Client: The target is phosphoglycerate mutase from Enterobacteriaceae: MRIYLVRHGETQWNAAGRVQGQLDSPVTARGIQQIAALCRALENEEIGCVVTSTLGRATLAAAQIAARFNCPVREDARLIERSFGGGDGNLYDEDLLCYGEPVAEVSQRAIAALLDISRLTTGNVCVVTHGHVIQSVVARLADNRHENFPRYAHDNGAYSVLDVTDNALTLVKWGIATHLLRI

The starting minibinder is: VKLKRRNSARFLKEFYVVATGVDEIDEEVERAILQSFSDEEVEALLEHARNSSNPAYRRVAEAE

In silico complex, binder last:
Amino acid sequence: MRIYLVRHGETQWNAAGRVQGQLDSPVTARGIQQIAALCRALENEEIGCVVTSTLGRATLAAAQIAARFNCPVREDARLIERSFGGGDGNLYDEDLLCYGEPVAEVSQRAIAALLDISRLTTGNVCVVTHGHVIQSVVARLADNRHENFPRYAHDNGAYSVLDVTDNALTLVKWGIATHLLRI
Amino acid sequence: VKLKRRNSARFLKEFYVVATGVDEIDEEVERAILQSFSDEEVEALLEHARNSSNPAYRRVAEAE
Repeated sequence: MRIYLVRHGETQWNAAGRVQGQLDSPVTARGIQQIAALCRALENEEIGCVVTSTLGRATLAAAQIAARFNCPVREDARLIERSFGGGDGNLYDEDLLCYGEPVAEVSQRAIAALLDISRLTTGNVCVVTHGHVIQSVVARLADNRHENFPRYAHDNGAYSVLDVTDNALTLVKWGIATHLLRI
Repeated sequence: VKLKRRNSARFLKEFYVVATGVDEIDEEVERAILQSFSDEEVEALLEHARNSSNPAYRRVAEAE
């Protein structure tokens, strides 16, 4: 089976270069369009379920996807964005990244969720989550080093592809954004 | 129950408000949301909202 990891569409704080963490800001019109383009890019992938972070920017994207594929939506709080503590909403600062939830813990909770999803579904799944979550998972699968997550910057509305065989996650491709070129 | 286009716009705006927690949505976002969902997709979303474990989504669906 395959899992399609999706970063939610652009929000106002994404456009402003602000770290969101576990706070929300409004999804932009461009953010809505990014997820519409994602749905077109995946139209021939038999998506039978959407699983989403509980944060509103992700649940909106999940609703767009589930409506397009006419499939169920489930929530999993283990898919929420990395917490940056008191730094949520601030302009991006590399020192801010030192005060947040350890990236090892982000990858651990996300991988646990992805493995449970793979055991509870029989078809392909779209998983809607956040930038640091995807980056930490991709770094873990590609390099066996969650510390490498900065290498795997992931655009809003982009997706990564995982294969699940014998209860093991394998990275097929990451950061696919070709559907976003004209947004 | 089949929604008219007018009711679809209201439902989609209220859905956005519940999902994102904002009190108002600007006209550009409203247009993008309305264009993102076909009439058939609005009906699918309405059915999901009716069956949601989140009572806020269920209330939005019942208002239609």

How does it sit?

Consultant: Every structure and binding outcome here is computed rather than measured. On binder helix 1, F15, Y16 and A19 gather around target L60. Helix 2 lies against target T28, A29 and I32, while loop residue F37 and helix 3 cover the target helix bearing A63, Q64, A67 and R68. Mutations are always in the binder, and each mutant is compared with the incumbent, the best design so far.

Client: Take A19N, S36D, E41L and L45F together. A19 touches target L60, S36 hydrogen-bonds to Q64, E41 meets A67 and salt-bridges R68, and L45 touches A63. Would this mutant lose grip?

Consultant: Yes, its predicted grip loosens greatly, and no reliable bound arrangement emerges. Losing the salt bridge may contribute, but no single mutation can be blamed.

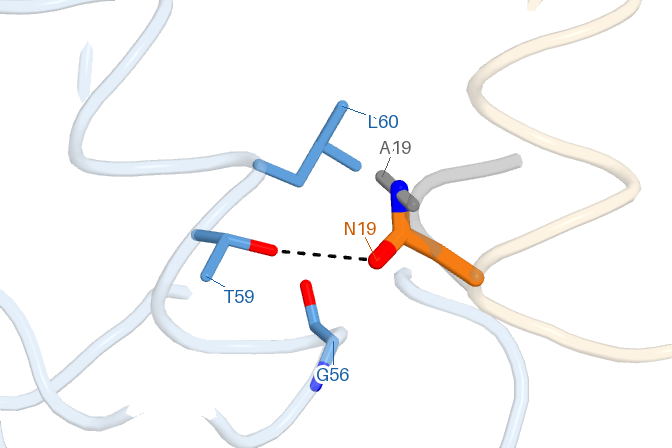
A19N beside target G56, T59 and L60, with the old side chain gray, the new one orange and target residues blue. These views use one predicted model apiece and draw its polar contacts as dashes; the text counts only contacts that most of the models share.

Client: Does A19G alone, at that contact with target L60, improve affinity?

Consultant: No, predicted affinity drops sharply, and the binder has no convincing placement. Glycine removes the methyl group and probably destabilizes helix 1.

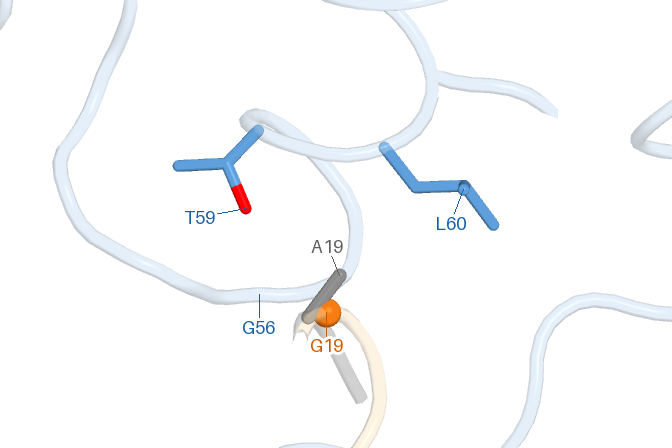
A19G beside target G56, T59 and L60.

Client: Loop residue S53 has no steady partner on the target. Does S53E hurt or help?

Consultant: Neither, by prediction. Glutamate also finds no lasting contact, which may be why. The starting design stays.

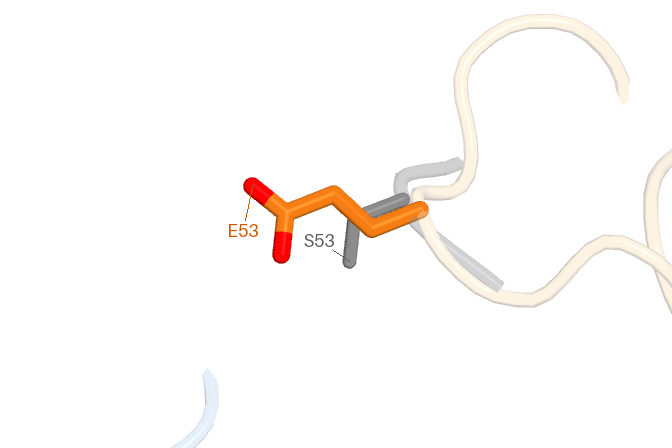
S53E, with no target residue near enough to draw.

Client: F37 rests against target Q64 and A67. How do you rate F37S?

Consultant: Very harmful to predicted binding. The complex becomes uncertain, plausibly because a small polar serine cannot cover the helix surface that the ring covers.

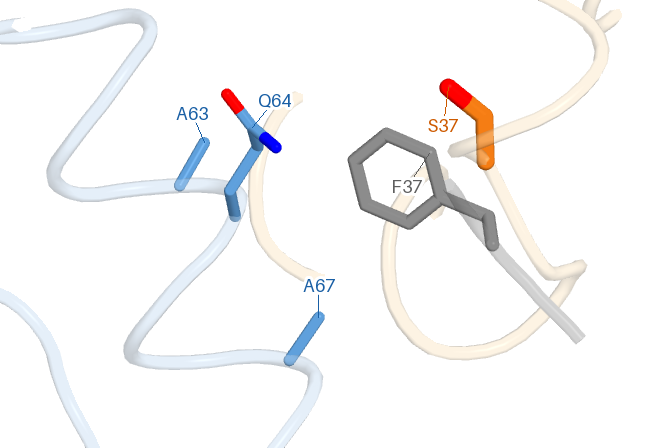
F37S beside target A63, Q64 and A67.

Client: H48 hydrogen-bonds to the backbone of target C71. Does H48N enhance affinity over the incumbent?

Consultant: Yes, predicted affinity is greatly enhanced, and this becomes the incumbent. Asparagine keeps the bond and settles against target P72 and V73, suggesting that the smaller amide fits better. Elsewhere, binder A19 shifts from target L60 to G56, and binder Y57 meets target T59.

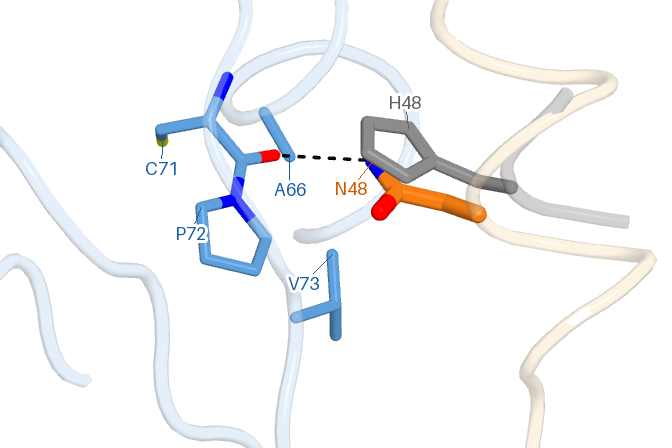
H48N beside target A66, C71, P72 and V73.

Client: Y16 touches target L60 and hydrogen-bonds to the backbone of V27. Would Y16E loosen the grip?

Consultant: Yes, the modelled grip is far looser, with no dependable pose. Glutamate probably suits neither partner, since it puts charge beside a leucine and lacks tyrosine's hydrogen-bond donor.

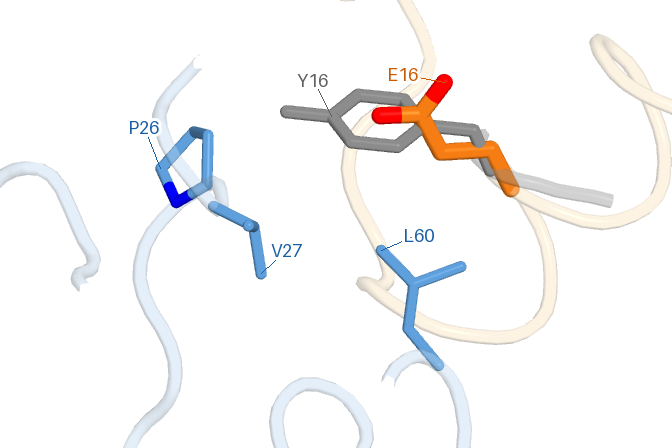
Y16E beside target P26, V27 and L60.

Client: Tell me whether A19F, A32Y, E41D and N54D together improve affinity. A19 touches target G56, A32 meets A29 and I32, E41 meets A67 and pairs with R68, and N54 grazes E75.

Consultant: No, predicted affinity drops steeply, and the binder's position is unresolved. Large rings replacing two alanines may crowd the interface, and aspartate may fall short of target R68, but these effects cannot be separated.

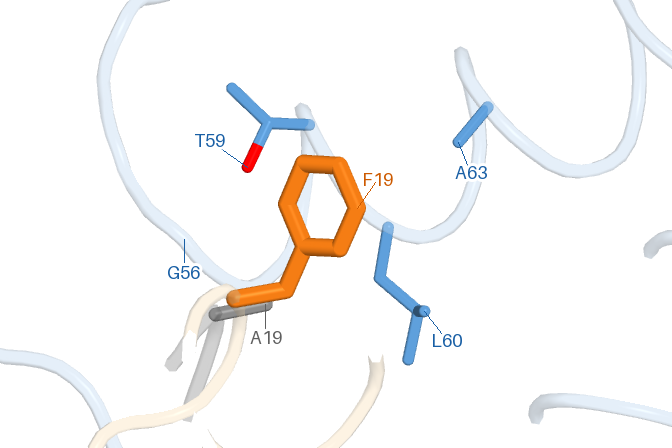
A19F beside target G56, T59, L60 and A63.

Client: Binder I33 leans on target I32. Does I33A hurt or help?

Consultant: It hurts predicted binding. Alanine only brushes I32, and binder A19, T20 and N48 lose their respective contacts with target G56, P26 and P72. Hydrophobic bulk here may help seat the whole binder.

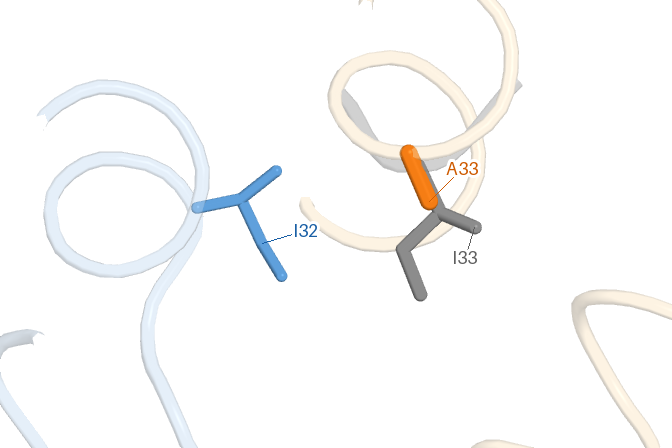
I33A beside target I32.

Client: Y57, on helix 4, touches and hydrogen-bonds to target T59. Rate Y57L.

Consultant: Most likely neutral, going by the prediction, so it is not kept. Leucine makes no steady contact, binder T20 moves from target P26 to L60, and binder A19 leaves target G56. The T59 bond appears dispensable.

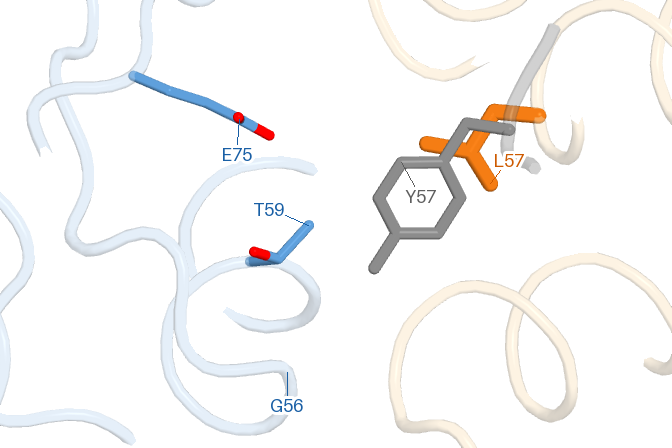
Y57L beside target G56, T59 and E75.

Client: T20, on helix 1, touches target P26. Does T20H enhance affinity?

Consultant: Yes, computed affinity is enhanced, and T20H joins H48N in the incumbent. Histidine lies against target P26, V27 and R57, and hydrogen-bonds to D24 and the V27 backbone. Binder Y16 gains packing against P26 and V27, although binder A19 loses target G56 and binder V22 loses P26. The polar ring seems to engage more of this loop than threonine can reach.

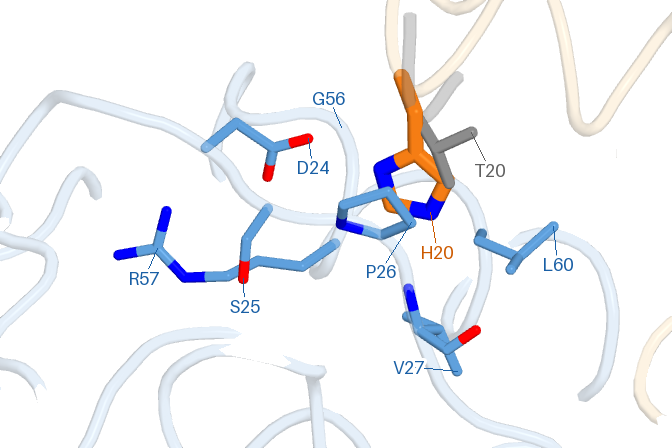
T20H beside target D24, S25, P26, V27, G56, R57 and L60.

Client: Y16 now touches target P26, V27 and L60, and retains its backbone bond. Would Y16M lose grip?

Consultant: Yes, the predicted grip loosens greatly. Methionine keeps only L60. Binder F15 loses L60, and binder H20 and Y57 lose their bonds to target D24 and T59. H20 gains L60 and the binder's A19 backbone bonds to T59, apparently without compensating. With glutamate also faring badly, this position seems to need tyrosine's ring, its hydroxyl or both.

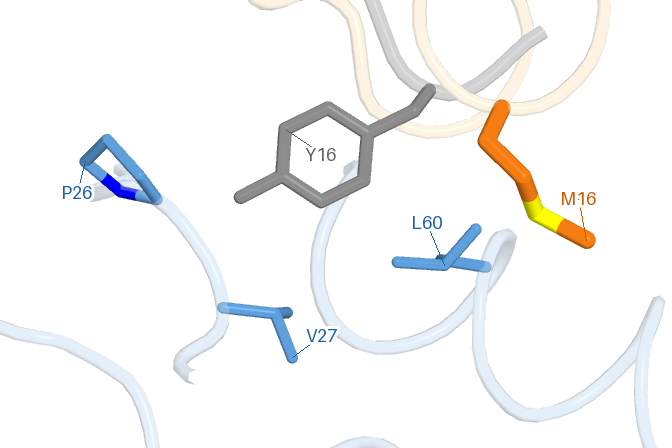
Y16M beside target P26, V27 and L60.

Client: E28, on helix 2, touches target A29. Can you tell me whether E28D improves affinity?

Consultant: No, predicted affinity is steady, and the incumbent stands. Aspartate keeps the contact and the charge, so the extra length seems unnecessary.

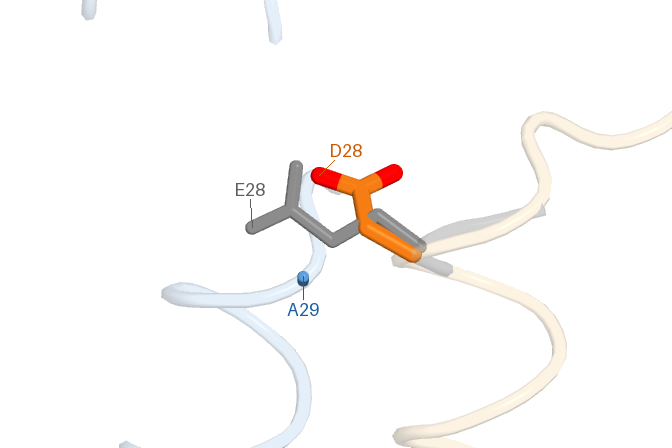
E28D beside target A29.

Client: A44, on helix 3, sits against target A67 and N70. Say whether A44N hurts or helps.

Consultant: Neither, as modelled, so it is not adopted. Asparagine keeps both contacts and adds a hydrogen bond to the A67 backbone. The cost of taking an amide out of water may cancel that gain.

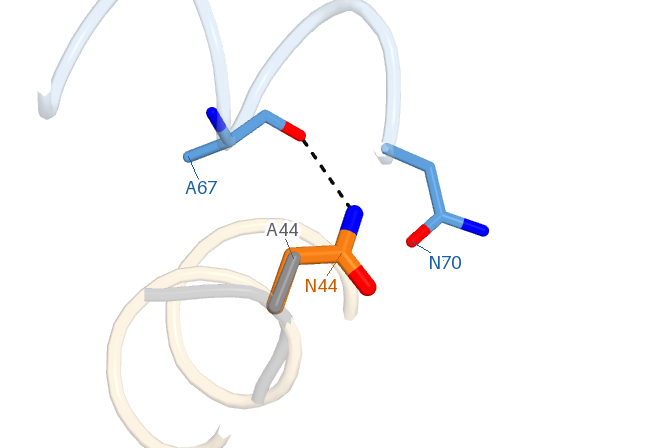
A44N beside target A67 and N70.

Client: S8, on helix 1, has no regular target contact. How would you rate S8R?

Consultant: Neutral is the prediction, and the incumbent stays. Arginine finds no partner either, presumably being too far from the target.

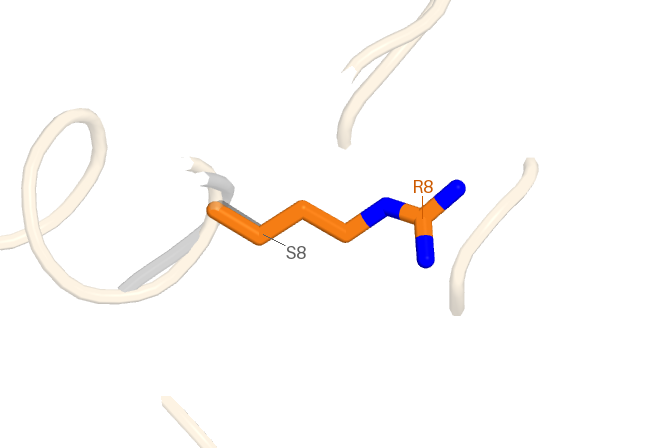
S8R, with no target residue near enough to draw.

Client: Consider F15I, H20M, N48W and S52H. F15 touches target L60 and A63, H20 holds D24, P26, V27 and R57, N48 bonds to the C71 backbone, and S52 grazes E75. Is affinity enhanced?

Consultant: No, predicted affinity is comparable, so none is kept. I15 has no steady contact, while M20 trades hydrogen bonds for broader packing on target P26, V27, G56, R57 and L60. W48 meets target A63 and V73, and H52 hydrogen-bonds to E75. Binder A19 regains target L60, but Y16 loses P26, A44 loses N70, and Y57 loses its T59 bond. Gains and losses may balance.

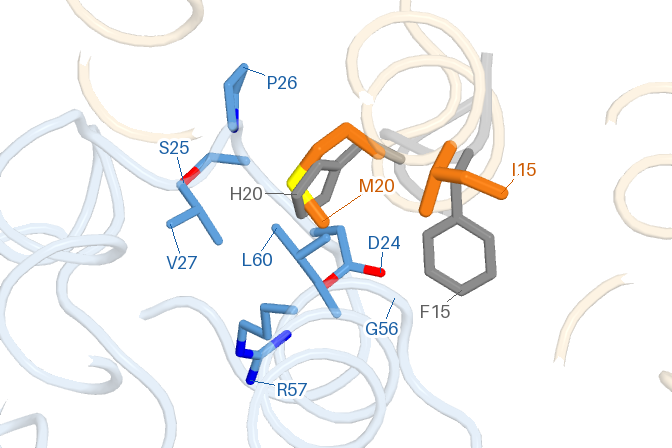
H20M and F15I beside target D24, S25, P26, V27, G56, R57 and L60.

Client: Would K4N, I33L, A44N and S53E together loosen the grip? K4 has no steady partner, I33 touches target I32, A44 meets A67 and N70, and S53 now grazes E75.

Consultant: No, the predicted grip tightens, and all four enter the incumbent. N4 stays unengaged, L33 keeps target I32, and N44 adds its A67 backbone bond. Binder N48 gains a bond to the target's V73 backbone, while Y57 loses packing on T59. E53 sits near target E75, normally an unfavorable pairing of like charges. A44N and S53E are each neutral alone on earlier incumbents, and the contacts do not settle which mutation deserves credit.

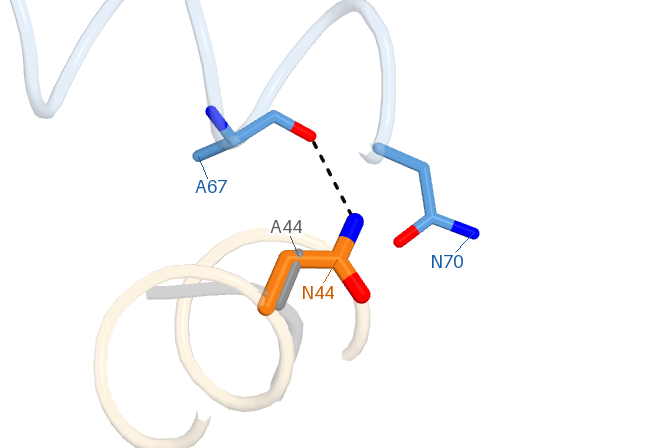
A44N beside target A67 and N70.

Client: Do A19S, V29I, A32G and Y57F improve affinity? A19 skims target D24, G56 and T59, V29 touches T28 and A29, A32 meets A29 and I32, and Y57 bonds to T59.

Consultant: No, predicted affinity drops, and the incumbent holds. S19 skims the same residues plus target L60, I29 keeps only A29, G32 just brushes I32, and F57 grazes T59 and E75. Binder N48 also loses its bond to target V73. Thinner packing along helix 2 is a plausible cause, though no mutation is isolated.

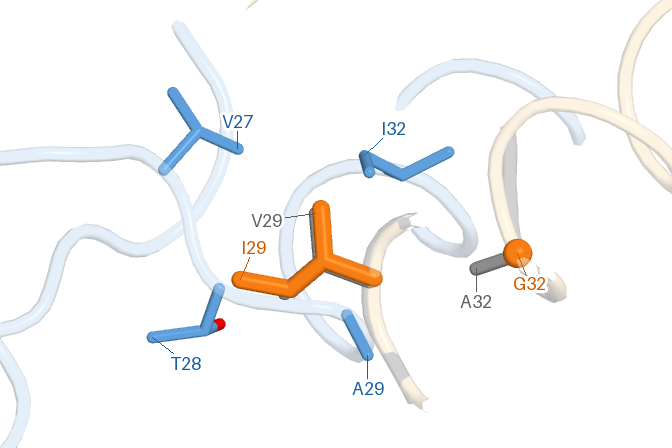
V29I and A32G beside target V27, T28, A29 and I32.

Client: Which design is best overall?

Consultant: The one carrying K4N, T20H, I33L, A44N, H48N and S53E. It has a confidently modelled interface and is predicted to bind far better than the start: VKLNRRNSARFLKEFYVVAHGVDEIDEEVERALLQSFSDEEVENLLENARNSENPAYRRVAEAE

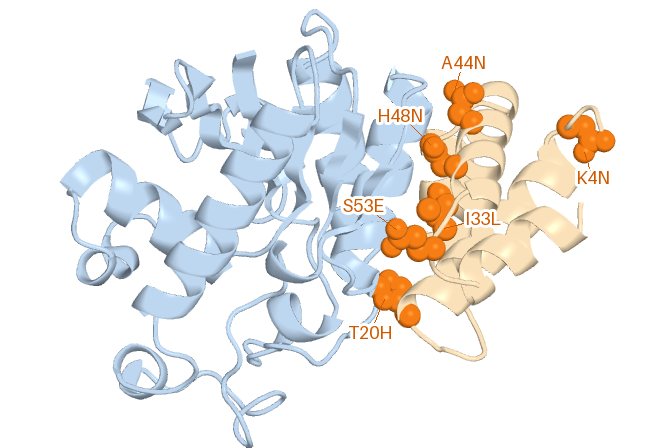
The final complex, with the target pale blue, the binder pale orange and side chains that differ from the start as orange spheres.

Client: What does this target want from a binder?

Consultant: The predictions favor hydrophobic packing flanked by hydrogen bonds to the target's backbone. At one end, they favor tyrosine at binder position 16 and histidine at 20, against the target loop from D24 to V27. At the other, they favor a compact asparagine at 48, against target C71 to V73. Methionine at 20 and tryptophan at 48 are tolerated within one combination, so packing may offer an alternative.

Between those ends, they favor phenylalanine at 37 over target Q64 and A67, and leucine or isoleucine at 33 against target I32. The best design also retains V29, a small A32, L45 and the salt bridge from E41 to target R68, though support for these comes only from combined mutations.

They argue against replacing Y16, shrinking positions 33 or 37 to small residues, or putting glycine at 19. Positions 8, 28, 53 and 57 look more forgiving, and an extra hydrogen bond, as at 44, need not improve predicted binding by itself.